Substitutions in a helical minibinder against Immunity protein 53

The starting design is an 86-residue minibinder that lays its first helix across a surface of Immunity protein 53, from Cryobacterium, made largely of β-strands. The structures and binding effects described here come from computation, and none has been measured.

Target sequence, possibly one domain of the protein: MTFTPTCDPLAHLESELELREQISVMPREPELWWRGWETAGPQPIWSVAFAMDLLGCIDAASGFPWVAISDARSRRWMQACGSPAGLMVELGGVEADSNVMGIVGRPGGGRGYVNLSSKTDHVELREHQILLIPDAQAAFRAWVLSGAYPDPDAYEIEFVTY

Starting binder sequence: MESDKYYVIAIFELFKMEEFRKLFKLRRKLEFMAENPDADPEEIEELMEEFEDKAEKVSEDFEKASEMMESPDFDPEEFFEYLEKV

Backbone model:
Amino acid sequence: MTFTPTCDPLAHLESELELREQISVMPREPELWWRGWETAGPQPIWSVAFAMDLLGCIDAASGFPWVAISDARSRRWMQACGSPAGLMVELGGVEADSNVMGIVGRPGGGRGYVNLSSKTDHVELREHQILLIPDAQAAFRAWVLSGAYPDPDAYEIEFVTY
Amino acid sequence: MESDKYYVIAIFELFKMEEFRKLFKLRRKLEFMAENPDADPEEIEELMEEFEDKAEKVSEDFEKASEMMESPDFDPEEFFEYLEKV
């Protein structure tokens, strides 16, 4: 059984340029860059709506199993992988001269072991670290708009330092 | 676009993300095994050694990449080729 995604993030580029012309608003300078599996290299992000659509297109059973977004000004990044049934969201960057990384989870929920598998990856994580797409989008939206980490009242992140 | 400051930084940050992600997956596997009463202690020890070796290599690779970016002779094409080979 092969799933075809309902959207094509590369097809959004022309749409995004048209939207930018109409709104003339960018929530952040174009220092946000995205990449997905088998994309040639990072491409700029021009709008919040496009960033949210990228997350909505992730499907581990298809040709778009993950997307990563880098903020070149703050030197932080967020990545999501998974499927419409659930996403793992990772974030990282440099804080106080240390490299940090964490997985975004919900405060409630189970801590048992689960696997998230894709065409390209197998990831072990905890039940509360599987996010529904709207929860992943909310975490990314705050970050895309202002560079803020996800709201600590709504999300739980286990940061580690390297 | 190769001389664009932000593009070079984005490339490096995404490279770092990919390397840290591999290392973090190994760390999560170790954490899961430590909670599993059936896990083989010898296998855990081997994975811990693998994690430490990979963490050291990742740190060394990042340090070299950072030195290239700060060099007065910085060449973006050479830098991108280095990152692809690491």

Near the beginning of the helix, binder Tyr7, Ala10, Ile11 and Leu14 cover a patch around target Trp33 and Pro42, while binder Glu13 pairs with target Arg75. In the middle, binder Arg21 forms salt bridges with target Glu90 and Asp121, and binder Phe24 rests against target Met101, Ile103 and Val160. The far end reaches target Tyr113 and Arg126. From the second helix, binder Phe51 meets the target's terminal Tyr162. Each trial modifies the parent sequence, meaning the best design up to that point, and is judged against it.

Trial 1. Changing binder Ala10 to Phe is predicted to weaken binding. The alanine methyl group lies against target Trp33, whereas the phenylalanine variant cannot be placed reliably on the target. An aromatic ring can be a good partner for tryptophan, but the helix probably sits too close here to admit one. The parent sequence is retained.

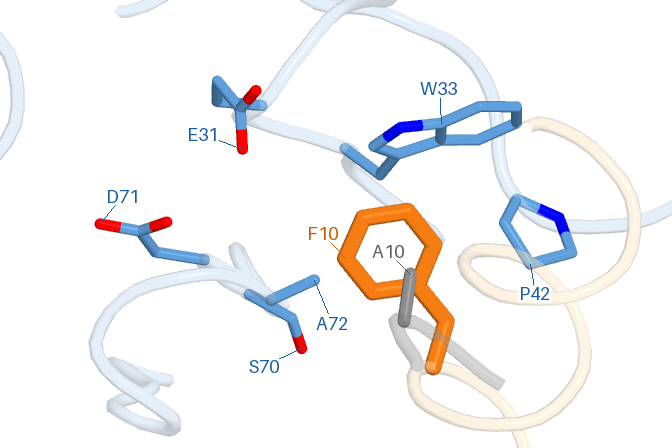
Binder Ala10 to Phe near target Trp33, Pro42 and Ala72, with the old side chain in gray, the new one in orange and target residues in blue. These views use one predicted model apiece and draw its polar contacts as dashes; the description keeps to bonds found in a majority of the models.

Trial 2. Binder Phe20 to Leu is predicted to strengthen binding. Leucine keeps the contacts that phenylalanine makes with target Asn99 and Tyr162, and farther away binder Tyr6 gains a contact with target Arg73. The local partners are the same and so do not explain the gain, although a smaller, helix-favoring side chain may fit between them more easily. Leu20 enters the parent sequence.

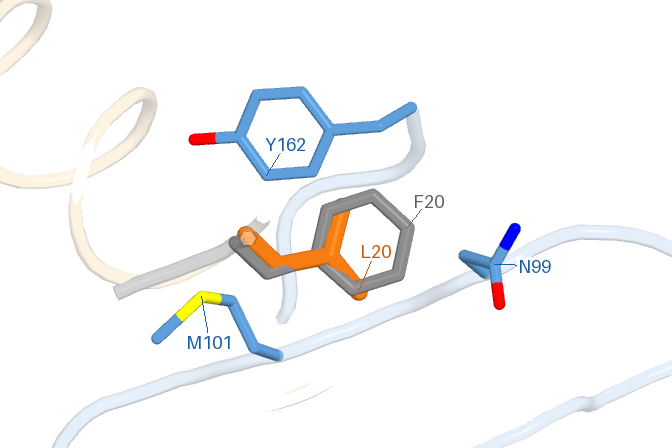
Binder Phe20 to Leu, with target Asn99, Met101 and Tyr162.

Trial 3. Together, binder Met17 to Ala and Glu35 to Asp are predicted to strengthen binding. Methionine touches target Ala68, Trp77 and Gln79; alanine gives up Ala68, keeps the other two and adds a backbone hydrogen bond to Gln79. At binder position 35, a salt bridge with target Arg126 gives way to contact with target Tyr113. Binder Phe24 now reaches target Met88 and Val123, and binder Ile9 reaches target Arg75, while a few contacts disappear, including the hydrogen bond from binder Arg21 to target Gln79. Shorter side chains may let the helix settle more snugly, but neither substitution can be credited alone. Both are carried forward.

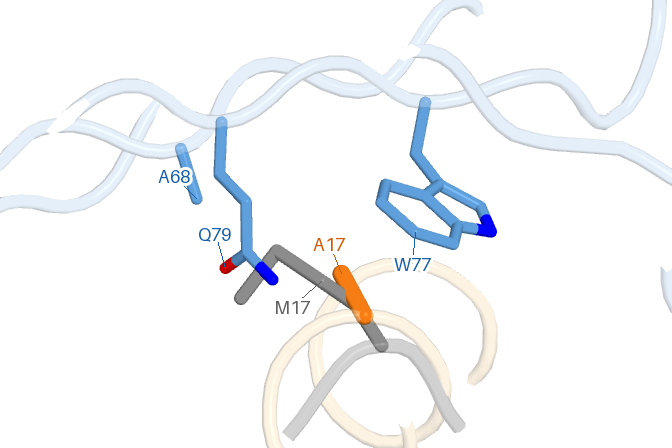
Binder Met17 to Ala, with target Ala68, Trp77 and Gln79.

Trial 4. With binder Phe32 changed to Val, predicted binding stays about the same. Both side chains lie against target Tyr113 and Glu124, which suggests that a modest nonpolar group suffices at this end of the helix and that the ring adds little. The parent sequence keeps Phe32.

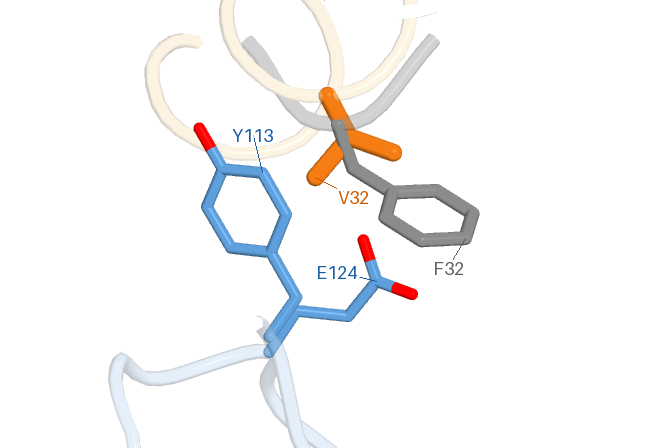
Binder Phe32 to Val beside target Tyr113 and Glu124.

Trial 5. The combination of binder Ile9 to Val and Glu13 to Pro is predicted to weaken binding greatly. In the parent sequence, Ile9 contacts target Ala72 and Arg75, and Glu13 forms a salt bridge with the same arginine. The variant has no dependable bound arrangement. Proline is the likelier cause, since it removes the charge and lacks the backbone NH needed for helical hydrogen bonding, but the two effects are not separated. Neither substitution is kept.

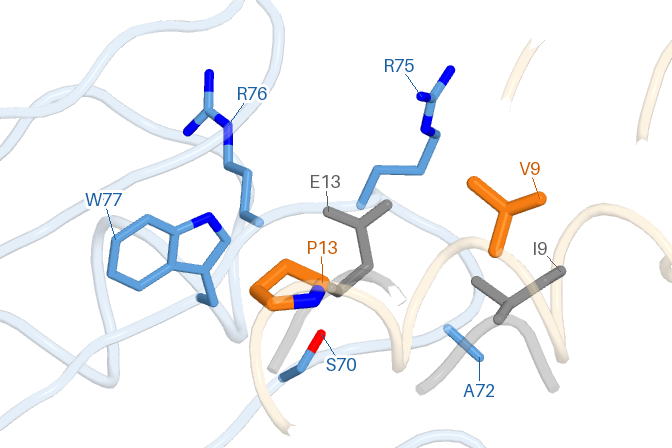
Binder Glu13 to Pro and Ile9 to Val, with target Ala72, Arg75 and Trp77.

Trial 6. Replacing binder Arg27 with Tyr is predicted to weaken binding substantially. Arginine lies along target Val160, which tyrosine only grazes. Binder Leu23 also loses target Tyr162, and binder Phe24 loses target Met88 and Val123. Binder Arg28 gains a contact with target Ile103 and binder Glu31 a salt bridge with target Arg126, evidently without making up the difference. The rigid ring may be unable to follow the surface as the long, flexible arginine does, displacing its nonpolar neighbors. Arg27 remains.

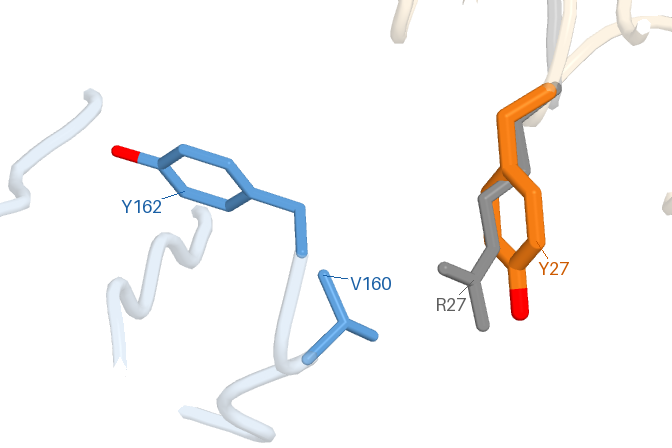
Binder Arg27 to Tyr near target Val160 and Tyr162.

Trial 7. A large weakening of binding is predicted for binder Phe12 to Thr. Phenylalanine makes only glancing contact with target Arg75, yet the threonine variant finds no reliable position on the target. So small a contact does not account for the result. Phe12 may instead support the binder's own fold, which a small, polar, β-branched residue would do poorly. The substitution is dropped.

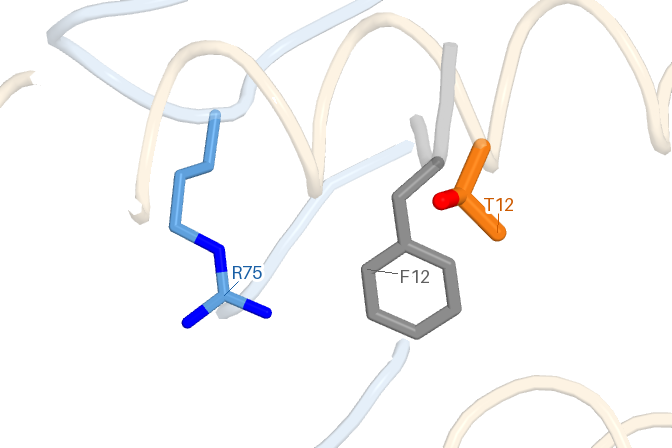
Binder Phe12 to Thr, with target Arg75.

Trial 8. Pairing binder Ile9 to Val with Ala10 to Met is predicted to weaken binding sharply. The parent sequence sets Ile9 against target Ala72 and Arg75, and Ala10 against target Trp33; the variant's placement is too uncertain to assign contacts. Crowding at position 10 would agree with trial 1. Val9, however, also occurs in trial 5 and is never tested alone, so it may share the responsibility. The parent sequence is unchanged.

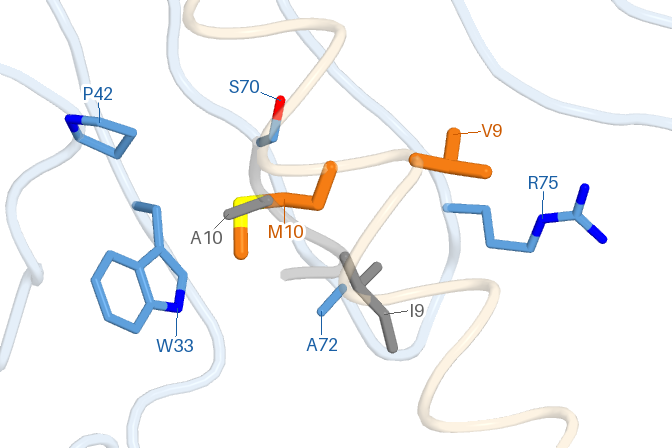
Binder Ala10 to Met and Ile9 to Val, with target Trp33, Ala72 and Arg75.

Trial 9. Binder Leu14 to Arg, made with Glu18 to Asn, is predicted to weaken binding severely. Leu14 nestles among target Arg35, Pro42, Ala68, Ile69 and Ser70, and binder Glu18 forms a salt bridge with that arginine. No convincing complex emerges for the variant. Arg14 would bring a long, positive side chain into a close-fitting site beside another positive charge, just as the neighboring acid is removed. This is a plausible cause, though the pair cannot be disentangled, and both are discarded.

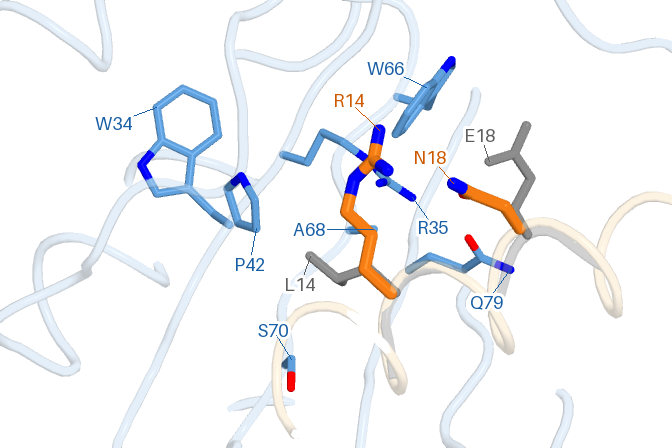
Binder Leu14 to Arg and Glu18 to Asn, with the variant laid onto the earlier design's pose, near target Arg35, Pro42 and Trp66.

Trial 10. The substitution of binder Glu31 to Arg is predicted to weaken binding. The glutamate sits near the similarly charged target Glu158, so reversing its charge might seem helpful, but arginine forms no bridge there and only brushes target Tyr113. Binder Arg28 gains a salt bridge with target Glu90, and binder Leu14 reaches target Trp34. Meanwhile binder Arg21 loses its close fit against Glu90, and binder Phe24 again loses target Met88 and Val123. The rearrangement appears to cost more than the relief of repulsion returns, and Glu31 stays.

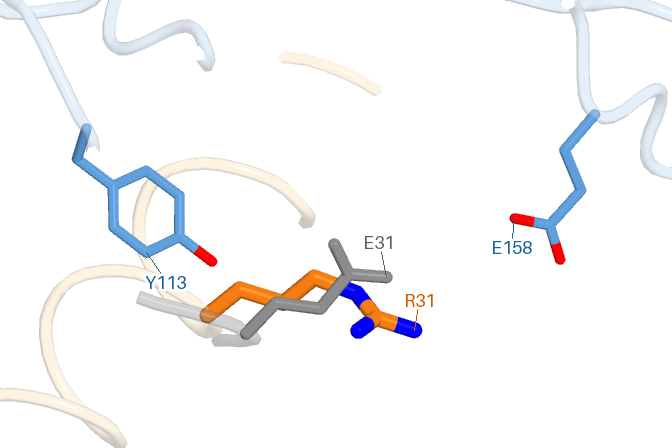
Binder Glu31 to Arg, with target Tyr113 and Glu158.

Trial 11. Exchanging binder Glu18 to Gln is predicted to strengthen binding. The salt bridge with target Arg35 is replaced by contact with target Trp66 and a hydrogen bond to target Gln79. Glutamine has the reach of glutamate, but its neutral amide can both donate and accept hydrogen bonds and is less costly to shield from water beside an aromatic ring. These properties probably outweigh the lost charge pair. Gln18 joins the parent sequence.

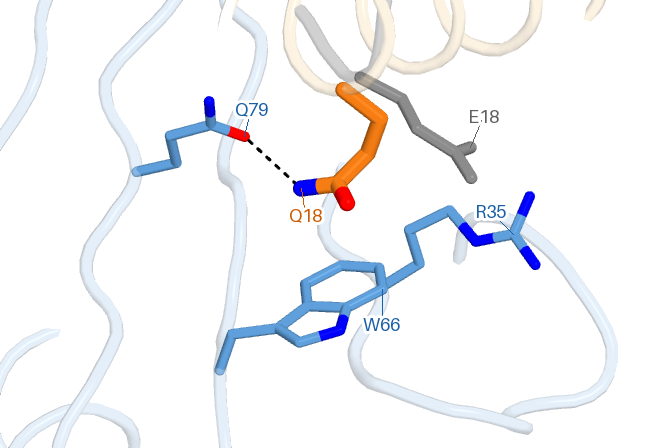
Binder Glu18 to Gln among target Arg35, Trp66 and Gln79.

Trial 12. Binder Met1 to Lys and Ser59 to Leu are jointly predicted to weaken binding considerably. Position 1 has no persistent contact with the target in either form. Ser59, on the second helix, has none either, whereas leucine reaches target Tyr162. At the same time, binder Arg21 and Phe24 both lose target Met88, and Phe24 loses target Val123. The added bulk may lever the first helix out of place, although an effect of Lys1 cannot be excluded. Neither substitution is adopted.

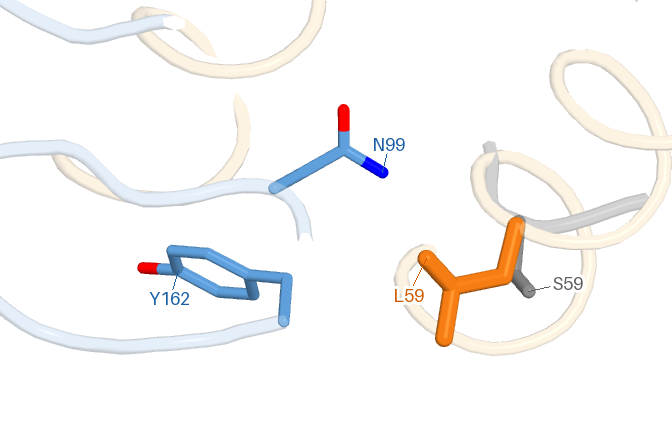
Binder Ser59 to Leu, with target Asn99 and Tyr162.

Trial 13. For binder Glu13 to Val, binding is predicted to weaken drastically. Glutamate both lies against target Arg75 and neutralizes it, and with valine the binder has no well-defined place on the target. This single substitution shows that position 13 is sensitive even without proline or a change at position 9. Valine and proline both lack the charge and both suit a helix poorly, so either property may matter. Glu13 is preserved.

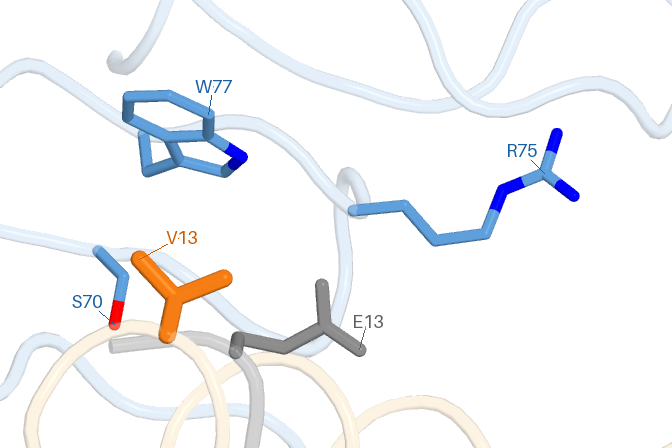
Binder Glu13 to Val near target Ser70, Arg75 and Trp77.

Trial 14. Binder Ser66 to Glu leaves predicted binding essentially unchanged. Serine makes no lasting contact with the target, while glutamate extends from the second helix to form a salt bridge with target Arg75. Binder Phe24 loses its contact with target Val160. The loss may offset the gain, or a second acid may add little to an arginine already paired with binder Glu13. The parent sequence retains Ser66.

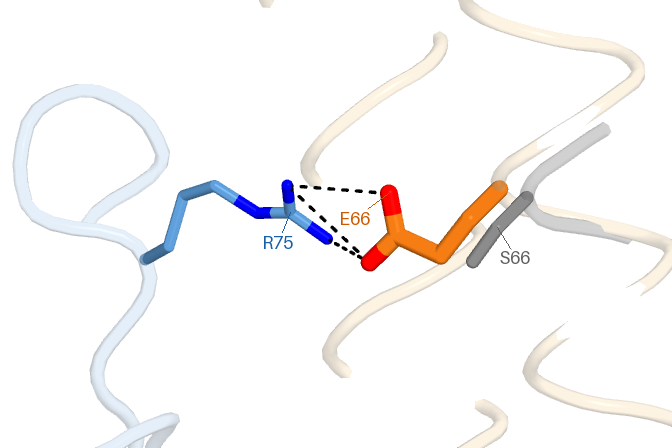
Binder Ser66 to Glu, with target Arg75.

Trial 15. Turning binder Arg27 to Gln is predicted to weaken binding. Arginine rests along target Val160, whereas glutamine touches and hydrogen bonds to target Tyr162. Binder Phe24 loses both its contact with Val160 and a backbone hydrogen bond with Tyr162. As with tyrosine in trial 6, the replacement covers Val160 poorly and Phe24 is disturbed, suggesting that arginine helps to seat this part of the helix. Arg27 is kept.

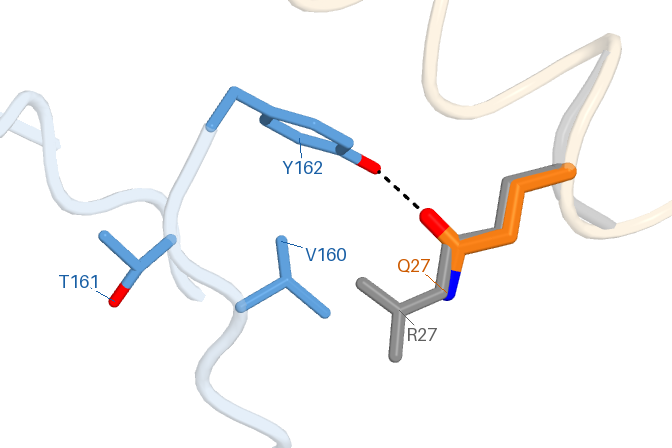
Binder Arg27 to Gln beside target Val160, Thr161 and Tyr162.

The best design overall is the one produced in trial 11, carrying Met17 to Ala, Glu18 to Gln, Phe20 to Leu and Glu35 to Asp. It is predicted to bind far more strongly than the starting design, and its interface is modelled with confidence.

Final binder sequence: MESDKYYVIAIFELFKAQELRKLFKLRRKLEFMADNPDADPEEIEELMEEFEDKAEKVSEDFEKASEMMESPDFDPEEFFEYLEKV

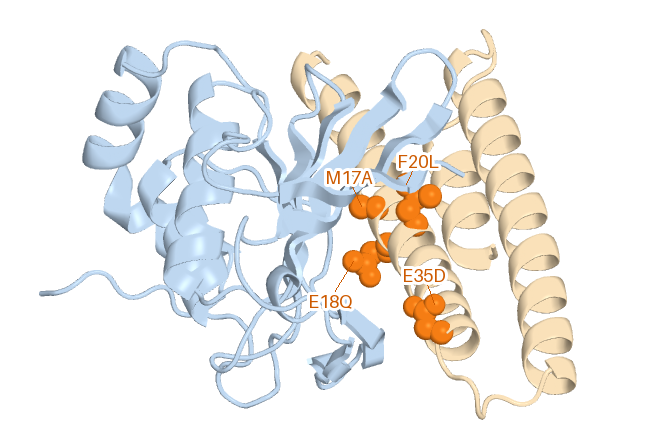
The whole final complex, with the target in pale blue, the binder in pale orange and the side chains that differ from the start as orange spheres.

Against this target, the predictions favor a closely seated helix with compact side chains where it approaches the strands. Binder position 10 is best left small against target Trp33, and position 14 nonpolar near target Pro42 and Ala68. Alanine at 17 and aspartate at 35 are favored as a pair. Position 18 suits a neutral amide that reaches target Trp66 and Gln79, and position 20 prefers leucine to phenylalanine beside target Tyr162. Binder Phe24, never itself substituted, appears to be a nonpolar anchor, since every variant that loses its contacts with target Met88 and Val123 is predicted to bind more weakly.

The favored designs also keep binder Glu13 at target Arg75, binder Arg21 at target Glu90 and Asp121, and binder Arg27 along target Val160, as well as Phe12 despite its slight contact. Positions 32 and 66 tolerate the substitutions tried. The predictions argue against bulk at position 10, valine or proline at 13, arginine at 31 and, less certainly, arginine at 14 or leucine at 59. A new salt bridge or hydrogen bond appears to be worth little if it unseats the nonpolar center of the interface.